# Fitting a minibinder to the flagellar assembly factor FliW

A phenylalanine sat in a loop near the end of the target chain, its aromatic ring within reach of a binder. The target was flagellar assembly factor FliW from Fictibacillus, and the starting design was a 94-residue minibinder. Every structure and every effect on binding described here came from computation, with nothing measured in the lab.

Target sequence: MKLKTKFHGEIEMEQSNIITFEHGIPGFEEEREFIILPFEDTPFSILQSVKTAELAFVTTDPFMYFKDYDFTLPDSVVEGLEIKEQQDVFVQVIVTLRDELSKSTANLQAPVVINKVNNQGKQVVLNDRNYTPRHELFAEAAAERGV

Starting design: SKVKLKVSKFKKKLSEALREAFKDYKLKVSIKSYEREDVIYIPLLLTLEKDGEKKEVIGVIEFDDETGKIPYLSFSGNVKEVVKEVKEVLKKLQ

Backbone model:
Amino acid sequence: MKLKTKFHGEIEMEQSNIITFEHGIPGFEEEREFIILPFEDTPFSILQSVKTAELAFVTTDPFMYFKDYDFTLPDSVVEGLEIKEQQDVFVQVIVTLRDELSKSTANLQAPVVINKVNNQGKQVVLNDRNYTPRHELFAEAAAERGV
Amino acid sequence: SKVKLKVSKFKKKLSEALREAFKDYKLKVSIKSYEREDVIYIPLLLTLEKDGEKKEVIGVIEFDDETGKIPYLSFSGNVKEVVKEVKEVLKKLQ
């Protein structure tokens, strides 16, 4: 099928690649189908709405940037996404890119959780006070610095 | 351990090569590493400053510590020529 996108023009895609968000994403509850595309020549991906070409989110794998990032999925989410094994879980976080790339941030408070087996997804809002909508991707930790 | 030593050596060689390649700049190199399922992920941010202008490159390197190869890398920045030079440095380290 053909898909109009925000950053990739019109592309060919398979329906098997569509990720279904049963209740959409917070603030976009009528957007129930997305696909993940590579953001070419970047370490990021694009979560692209299937219905609305201008609706796309920049995302990344948070575990590559935040070694202590850890959360427990509520039982209702595990059941709703039909998650059976941890290895079936794919996690992305929405990134806000800044003109100064060192100030770009990730929303660690609300990961996008996807069951790779059935392509069901949900943006899960965490109750952990350590996670906020805006964590700098390259903030220096006290024990780590550029070498 | 041998894994931590290999990553440390690679990060050191990378930092040294980048500082040489961009010796005319004030260079800040921020390198992280994270191991998952026998793959090392090495996110990288470079900040280059010269004549009051600031240029940045962000990327990630996947380093396979069993084979010593880099099966994946992706880089972006606000100046294409700088991104190209970073990729050339990485080619020379393989």

That phenylalanine was the target's F138, and the binder's K32, P43, L45 and I58 gathered around it. Elsewhere, the binder's sheet lay across the target's F63, M64 and Y65, reached E100, L101 and S102, and met D41 and T42 along one strand. Each mutant was built from, and compared with, the working design, meaning the best one up to that point. Changed positions always refer to the binder.

## Mutant 1: Y to H at position 34

Changing Y to H at position 34, in the second strand, was expected to give a stronger binder. The tyrosine had rested against the target's F63 and M64. Histidine kept M64, added Y65 and K67, and hydrogen-bonded to the F63 backbone, suggesting that a compact polar ring suited this spot. The binder's R36 also gained a hydrogen bond to the target's Y69 backbone, though a few contacts elsewhere were lost. This became the working design.

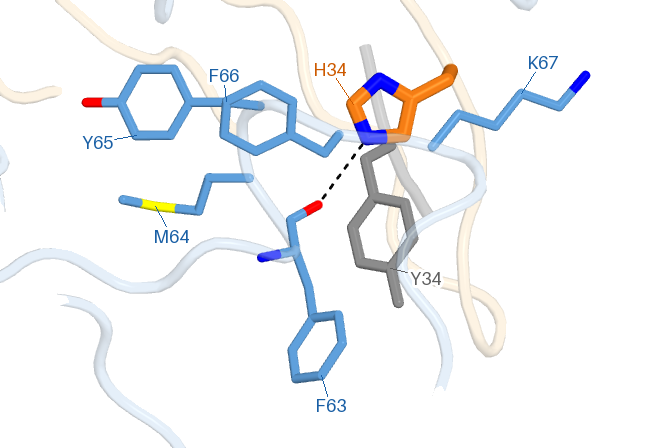
Y to H at position 34 beside the target's F63, M64, Y65 and K67, with the old side chain gray, the new one orange and target residues blue. The close-ups each come from a single predicted structure, whose polar contacts are dashed; the text follows the consensus of the predictions, so the two can differ.

## Mutant 2: L to A at position 45

With L changed to A at position 45, the design was expected to be a weaker binder. Leucine had reached from the third strand to the target's S102 and F138. The mutant could not be placed reliably on the target, perhaps because a lone methyl group left that space unfilled. Leucine stayed.

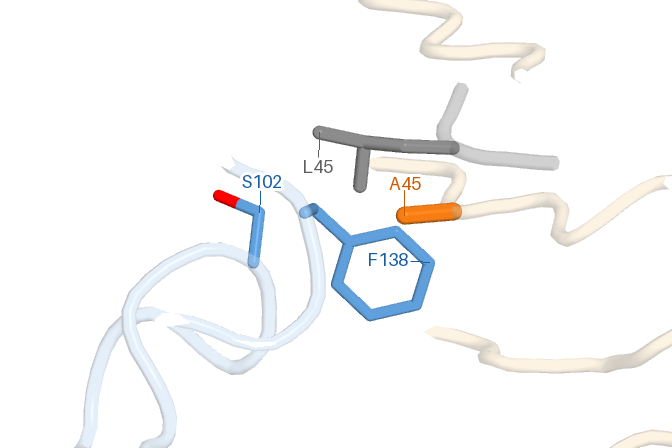
L to A at position 45, with the target's S102 and F138.

## Mutant 3: F to Y at position 75

F to Y at position 75 left predicted binding about the same. This fifth-strand phenylalanine had only grazed the target's D41, T42 and P43, and tyrosine only brushed L101. The added hydroxyl apparently found little to do, and the change was not kept.

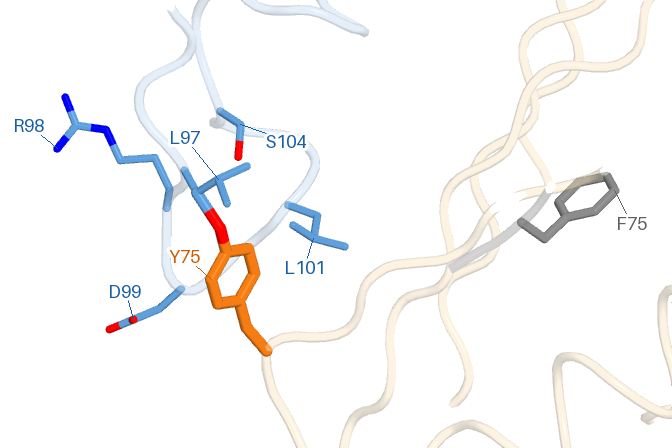
F to Y at position 75 near the target's L97, D99 and L101, with the old binder laid onto the new pose.

## Mutant 4: I to K at position 58

A change of I to K at position 58 was expected to make a far weaker binder. From the fourth strand, isoleucine had nestled among the target's F44, L101 and F138. No dependable complex emerged with lysine, plausibly because burying a charge among those oily side chains was costly. The mutant was dropped.

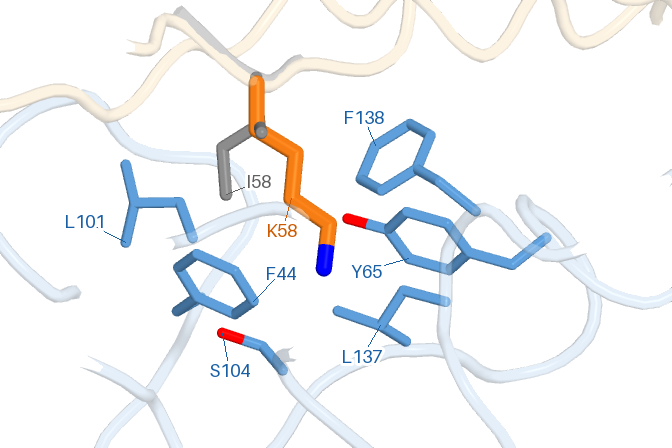
I to K at position 58 among the target's F44, L101 and F138, with the mutant laid onto the earlier design's pose.

## Mutant 5: E to D at position 37

After E to D at position 37, the design was expected to bind about as well as before. The loop glutamate had scarcely reached the target's Q86, and the shorter aspartate had no lasting partner. The binder's I58 also lost touch with the target's L101, at no evident cost. The working design kept its glutamate.

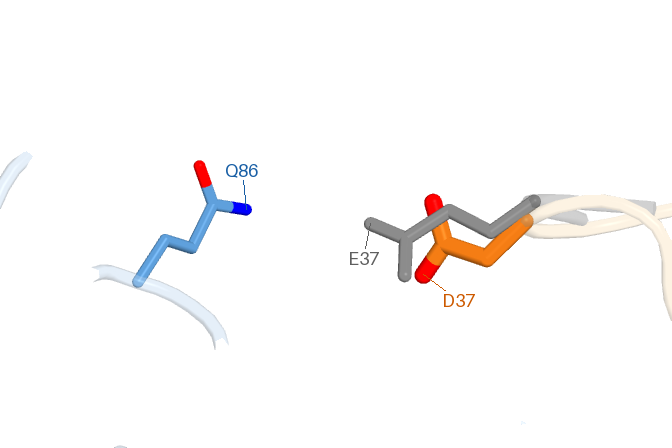
E to D at position 37, with the target's Q86.

## Mutant 6: P to R at position 43

P to R at position 43 made little difference to expected binding. The third-strand proline had lain against the target's Y65 and F138. Arginine kept Y65 and gave up F138, while forming a hydrogen bond to the M64 backbone and a salt bridge with E140. The binder's K32 gained a salt bridge with the target's E144, but its Y41 left F63. Gains and losses may have cancelled, and proline remained.

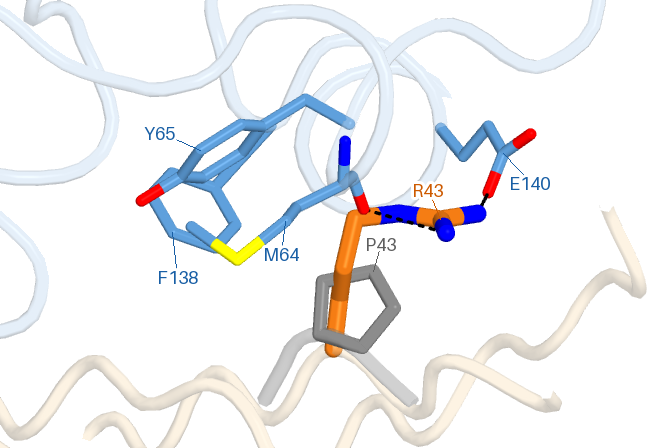
P to R at position 43, with the target's M64, Y65, F138 and E140.

## Mutant 7: L to F at position 45 and V to I at position 60

Together, L to F at position 45 and V to I at position 60 were expected to give a weaker binder. Both larger side chains kept their target partners: S102 and F138 for position 45, and P43, M64 and Y65 for position 60. However, the binder's Y41 came away from the target's F63, and its S74 from T42. Extra bulk may have nudged the surfaces apart, though neither change could be singled out. Both were discarded.

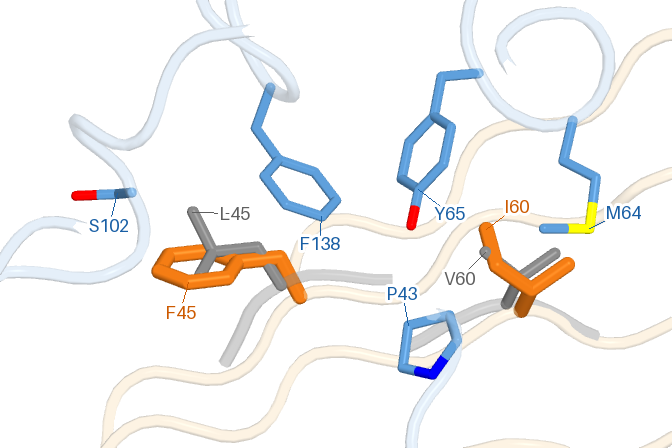
L to F at position 45 and V to I at position 60, with the target's P43, M64, Y65, S102 and F138.

## Mutant 8: L to R at position 45

The mutant with L changed to R at position 45 was expected to be a far weaker binder. Leucine's contacts with the target's S102 and F138 gave way to an uncertain binding mode. A long, charged side chain probably fitted poorly where a medium-sized hydrophobic one had sat, so leucine was retained.

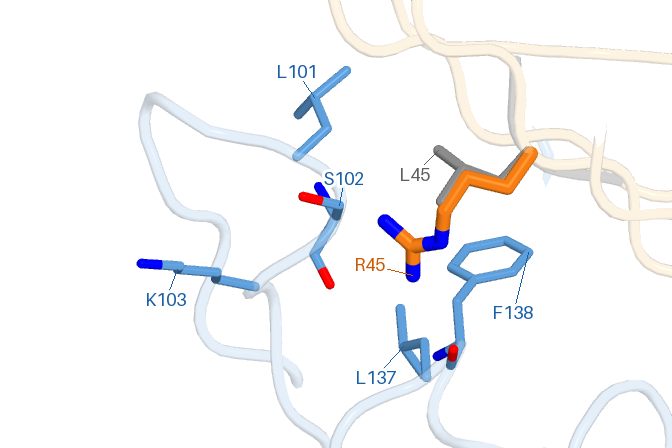
L to R at position 45 near the target's S102 and F138, with the mutant laid onto the earlier design's pose.

## Mutant 9: L to Q at position 45 and K to N at position 54

Pairing L to Q at position 45 with K to N at position 54 was expected to yield a far weaker binder. The pair put a polar amide where leucine had met the target's S102 and F138, and removed the charge that had formed a salt bridge with E100. Either could explain why no trustworthy complex appeared. Neither was carried forward.

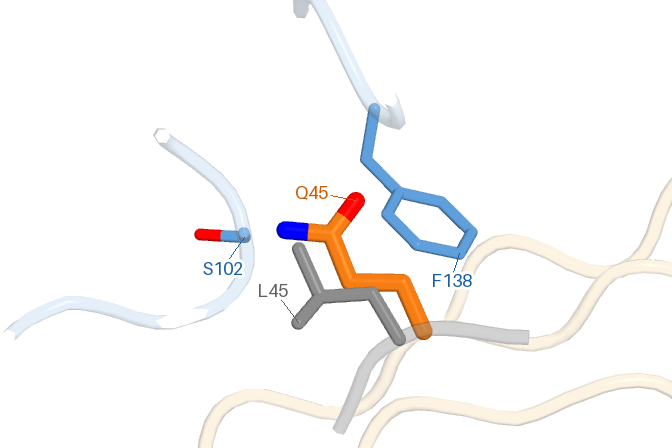
L to Q at position 45, with the target's S102 and F138.

## Mutant 10: P to E at position 43 and L to F at position 45

P to E at position 43, along with L to F at position 45, lowered expected binding sharply. Both original residues had touched the target's F138, and the mutant had no convincing placement. Glutamate may have been unwelcome beside the target's aromatic Y65 and acidic E140, but its effect could not be separated from the phenylalanine's. The working design stood.

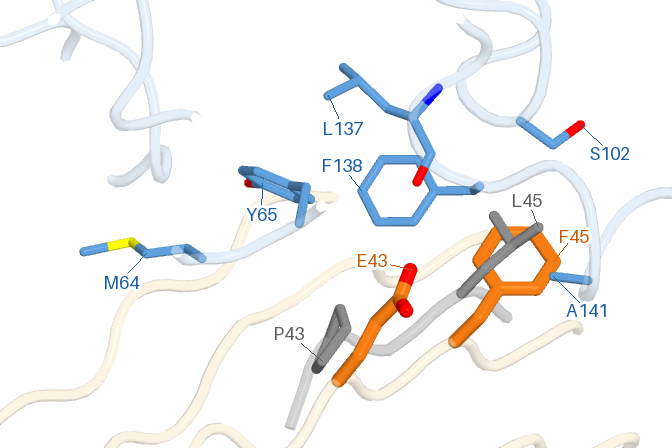
P to E at position 43 and L to F at position 45, with the target's M64, Y65, S102 and F138.

## Mutant 11: H to W at position 34 and G to W at position 77

A weaker binder was expected from H to W at position 34 plus G to W at position 77. Histidine had bonded to the target's F63 backbone and touched M64, Y65 and K67, while the loop glycine had no regular partner. The mutant's position on the target was unresolved. One tryptophan may have crowded the histidine's niche, or the other strained the loop. Both were rejected.

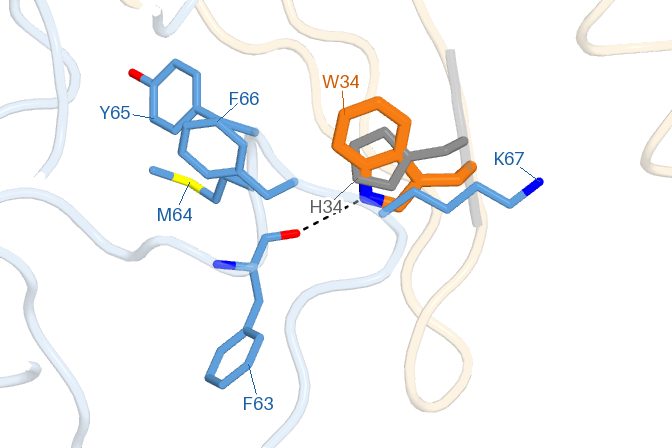
H to W at position 34, with the target's F63, M64, Y65 and K67.

## Mutant 12: E to Q at position 56

With E changed to Q at position 56, expected binding was essentially unchanged. The fourth-strand glutamate had hydrogen-bonded to the target's L101 backbone while sitting near the like-charged E100. Glutamine kept that bond and made another to E100. Removing the like charge brought no clear benefit, so glutamate stayed.

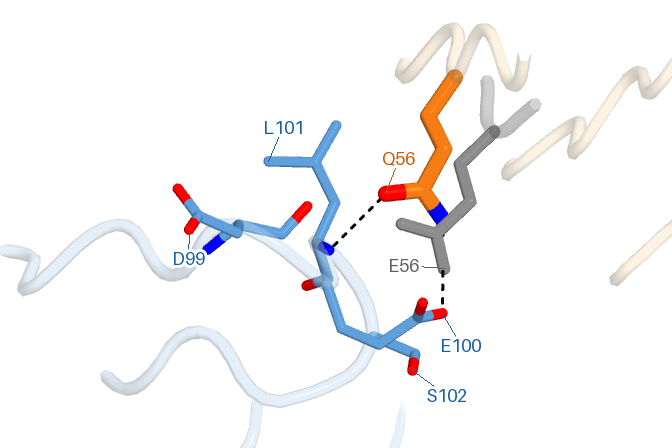
E to Q at position 56, with the target's E100, L101 and S102.

## Mutant 13: S to E at position 30 and K to R at position 32

The combination of S to E at position 30 and K to R at position 32 was expected to be a stronger binder. Serine had made no steady contact, and glutamate only skimmed the target's F138. Lysine had bonded to the target's A139 backbone and touched A141, whereas arginine lay against F138 and bonded to its backbone. Arginine's flat, hydrogen-bonding tip may have suited that loop, although the changes were not tested separately. The binder's K11 also gained a salt bridge with the target's E144, and its E56 a bond to the S102 backbone. Both changes joined the working design.

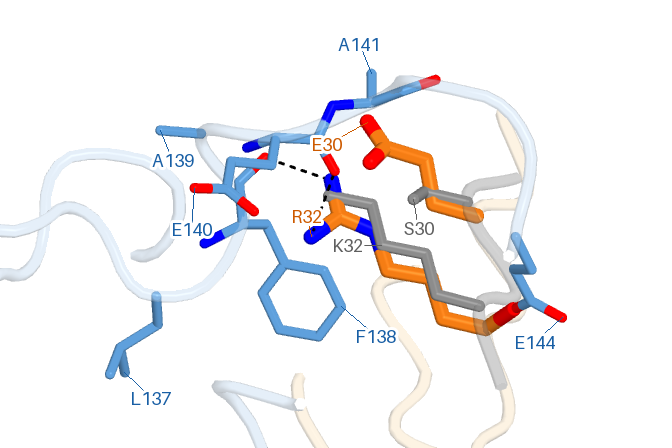
S to E at position 30 and K to R at position 32, with the target's F138, A139, A141 and E144.

## Mutant 14: S to L at position 76 and N to K at position 78

S to L at position 76 and N to K at position 78 together raised expected binding. Serine had touched the target's T42 and F44, and the longer, hydrophobic leucine also reached L97. In the adjoining loop, asparagine had lacked a partner, but lysine formed a salt bridge with the target's D99. Either or both could have helped, despite a lost bond between the binder's R36 and the target's K67 backbone. Both were kept.

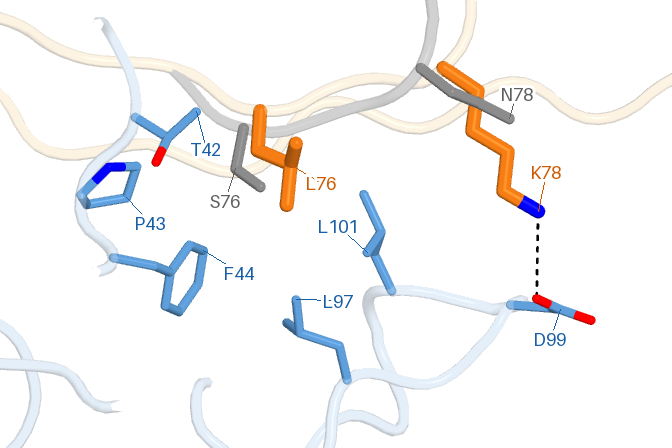
S to L at position 76 and N to K at position 78, with the target's T42, F44, L97 and D99.

## Mutant 15: L to K at position 44 and L to A at position 45

Changing L to K at position 44 and L to A at position 45 was expected to produce a far weaker binder. The binder's L44 had only grazed the target's F138, while L45 had packed against it and S102. No reliable arrangement was found for the mutant. Alanine alone had already hurt an earlier design, and lysine may have added to the damage by unsettling the binder's sheet. Both leucines stayed.

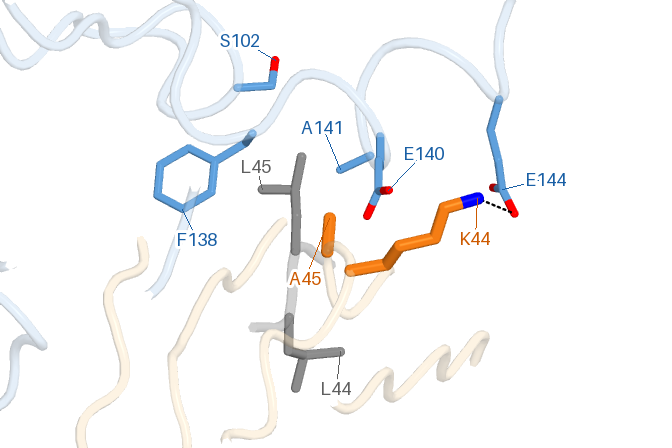
L to K at position 44 and L to A at position 45, with the target's S102, F138 and E140.

## Mutant 16: L to A at position 73

L to A at position 73 was expected to make a stronger binder. Neither side chain at this fifth-strand position steadily touched the target, and the only other difference was that the binder's I58 lost contact with the target's L137. The contacts did not explain the gain. Alanine entered the working design.

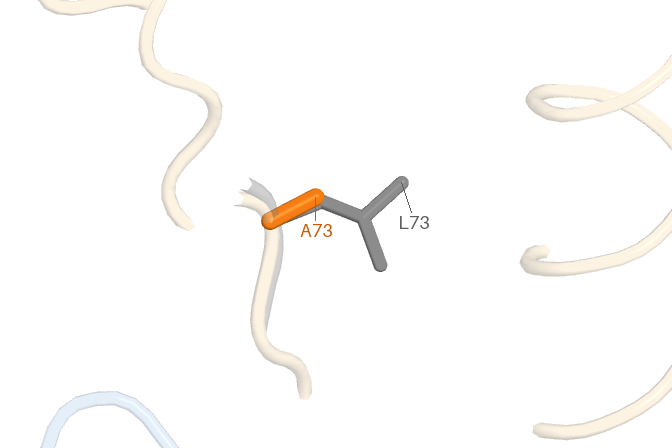
L to A at position 73, with no target residue close enough to be drawn.

## Mutant 17: P to K at position 43

When P was changed to K at position 43, a weaker binder was expected. Lysine kept proline's contacts with the target's Y65 and F138 and added hydrogen bonds to the Y65 and L137 backbones. But the binder's R32 let go of the target's F138 and A139 and turned to E140. Lysine may have displaced R32, which had been absent when arginine was tolerated at position 43. Proline was kept.

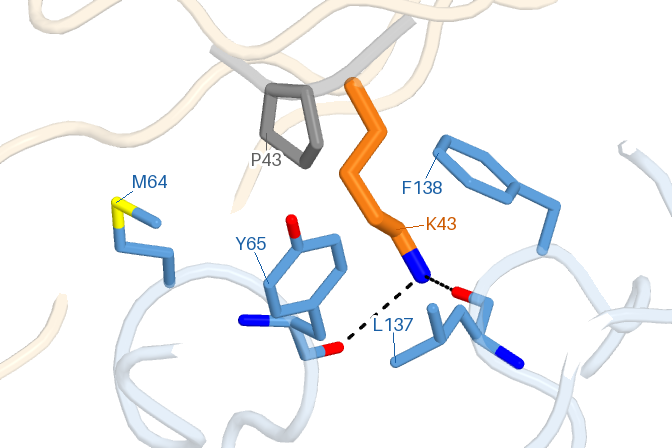
P to K at position 43, with the target's M64, Y65, L137 and F138.

## Mutant 18: E to L at position 56

The design with E changed to L at position 56 was expected to be a far weaker binder. Glutamate had hydrogen-bonded to the target's S102 side chain and to the L101 and S102 backbones. Leucine still touched both residues but could make none of those bonds. Since glutamine had been tolerated, hydrogen bonding probably mattered more here than charge. The change was discarded.

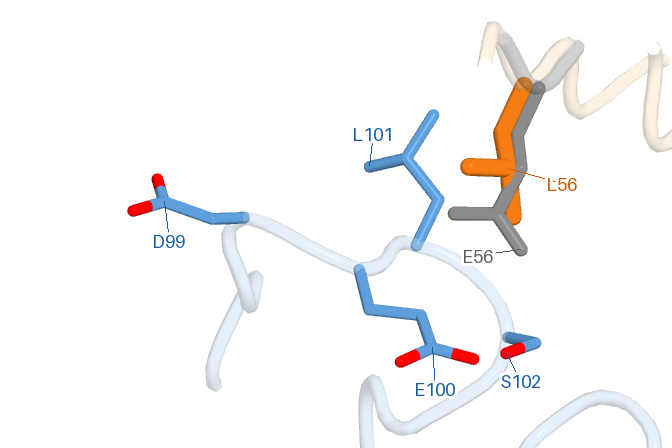
E to L at position 56, with the target's E100, L101 and S102.

## What FliW wanted from a binder

Mutant 16 was the best design overall. It had a confidently modelled interface and was expected to be a far stronger binder than the start. It carried S to E at position 30, K to R at 32, Y to H at 34, L to A at 73, S to L at 76 and N to K at 78.

Final design: SKVKLKVSKFKKKLSEALREAFKDYKLKVEIRSHEREDVIYIPLLLTLEKDGEKKEVIGVIEFDDETGKIPYASFLGKVKEVVKEVKEVLKKLQ

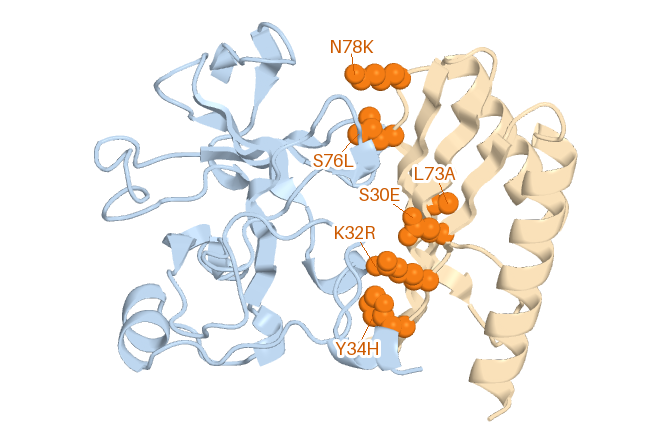
The whole final complex, with the target pale blue, the binder pale orange and side chains that differ from the start as orange spheres.

The predictions favored a hydrophobic center of moderate size, with the binder's L45 and I58 against the target's F138, and its P43 and V60 against Y65. At the edge, they favored leucine at position 76, reaching the target's F44 and L97, together with lysine at 78 beside D99.

Around that center, they favored side chains able to hydrogen-bond to the target's backbone: histidine at position 34 for F63, arginine at 32 (tested with glutamate at 30) for F138 and A139, and glutamate or glutamine at 56 for L101. Alanine at 73 was also preferred, for no visible reason.

The changes to avoid, by these predictions, were a positive charge at position 45 or 58, a purely hydrophobic side chain at 56, and lysine at 43 alongside R32. Position 45 looked especially particular, as every mutant that replaced its leucine, alone or in a pair, was expected to be a weaker binder.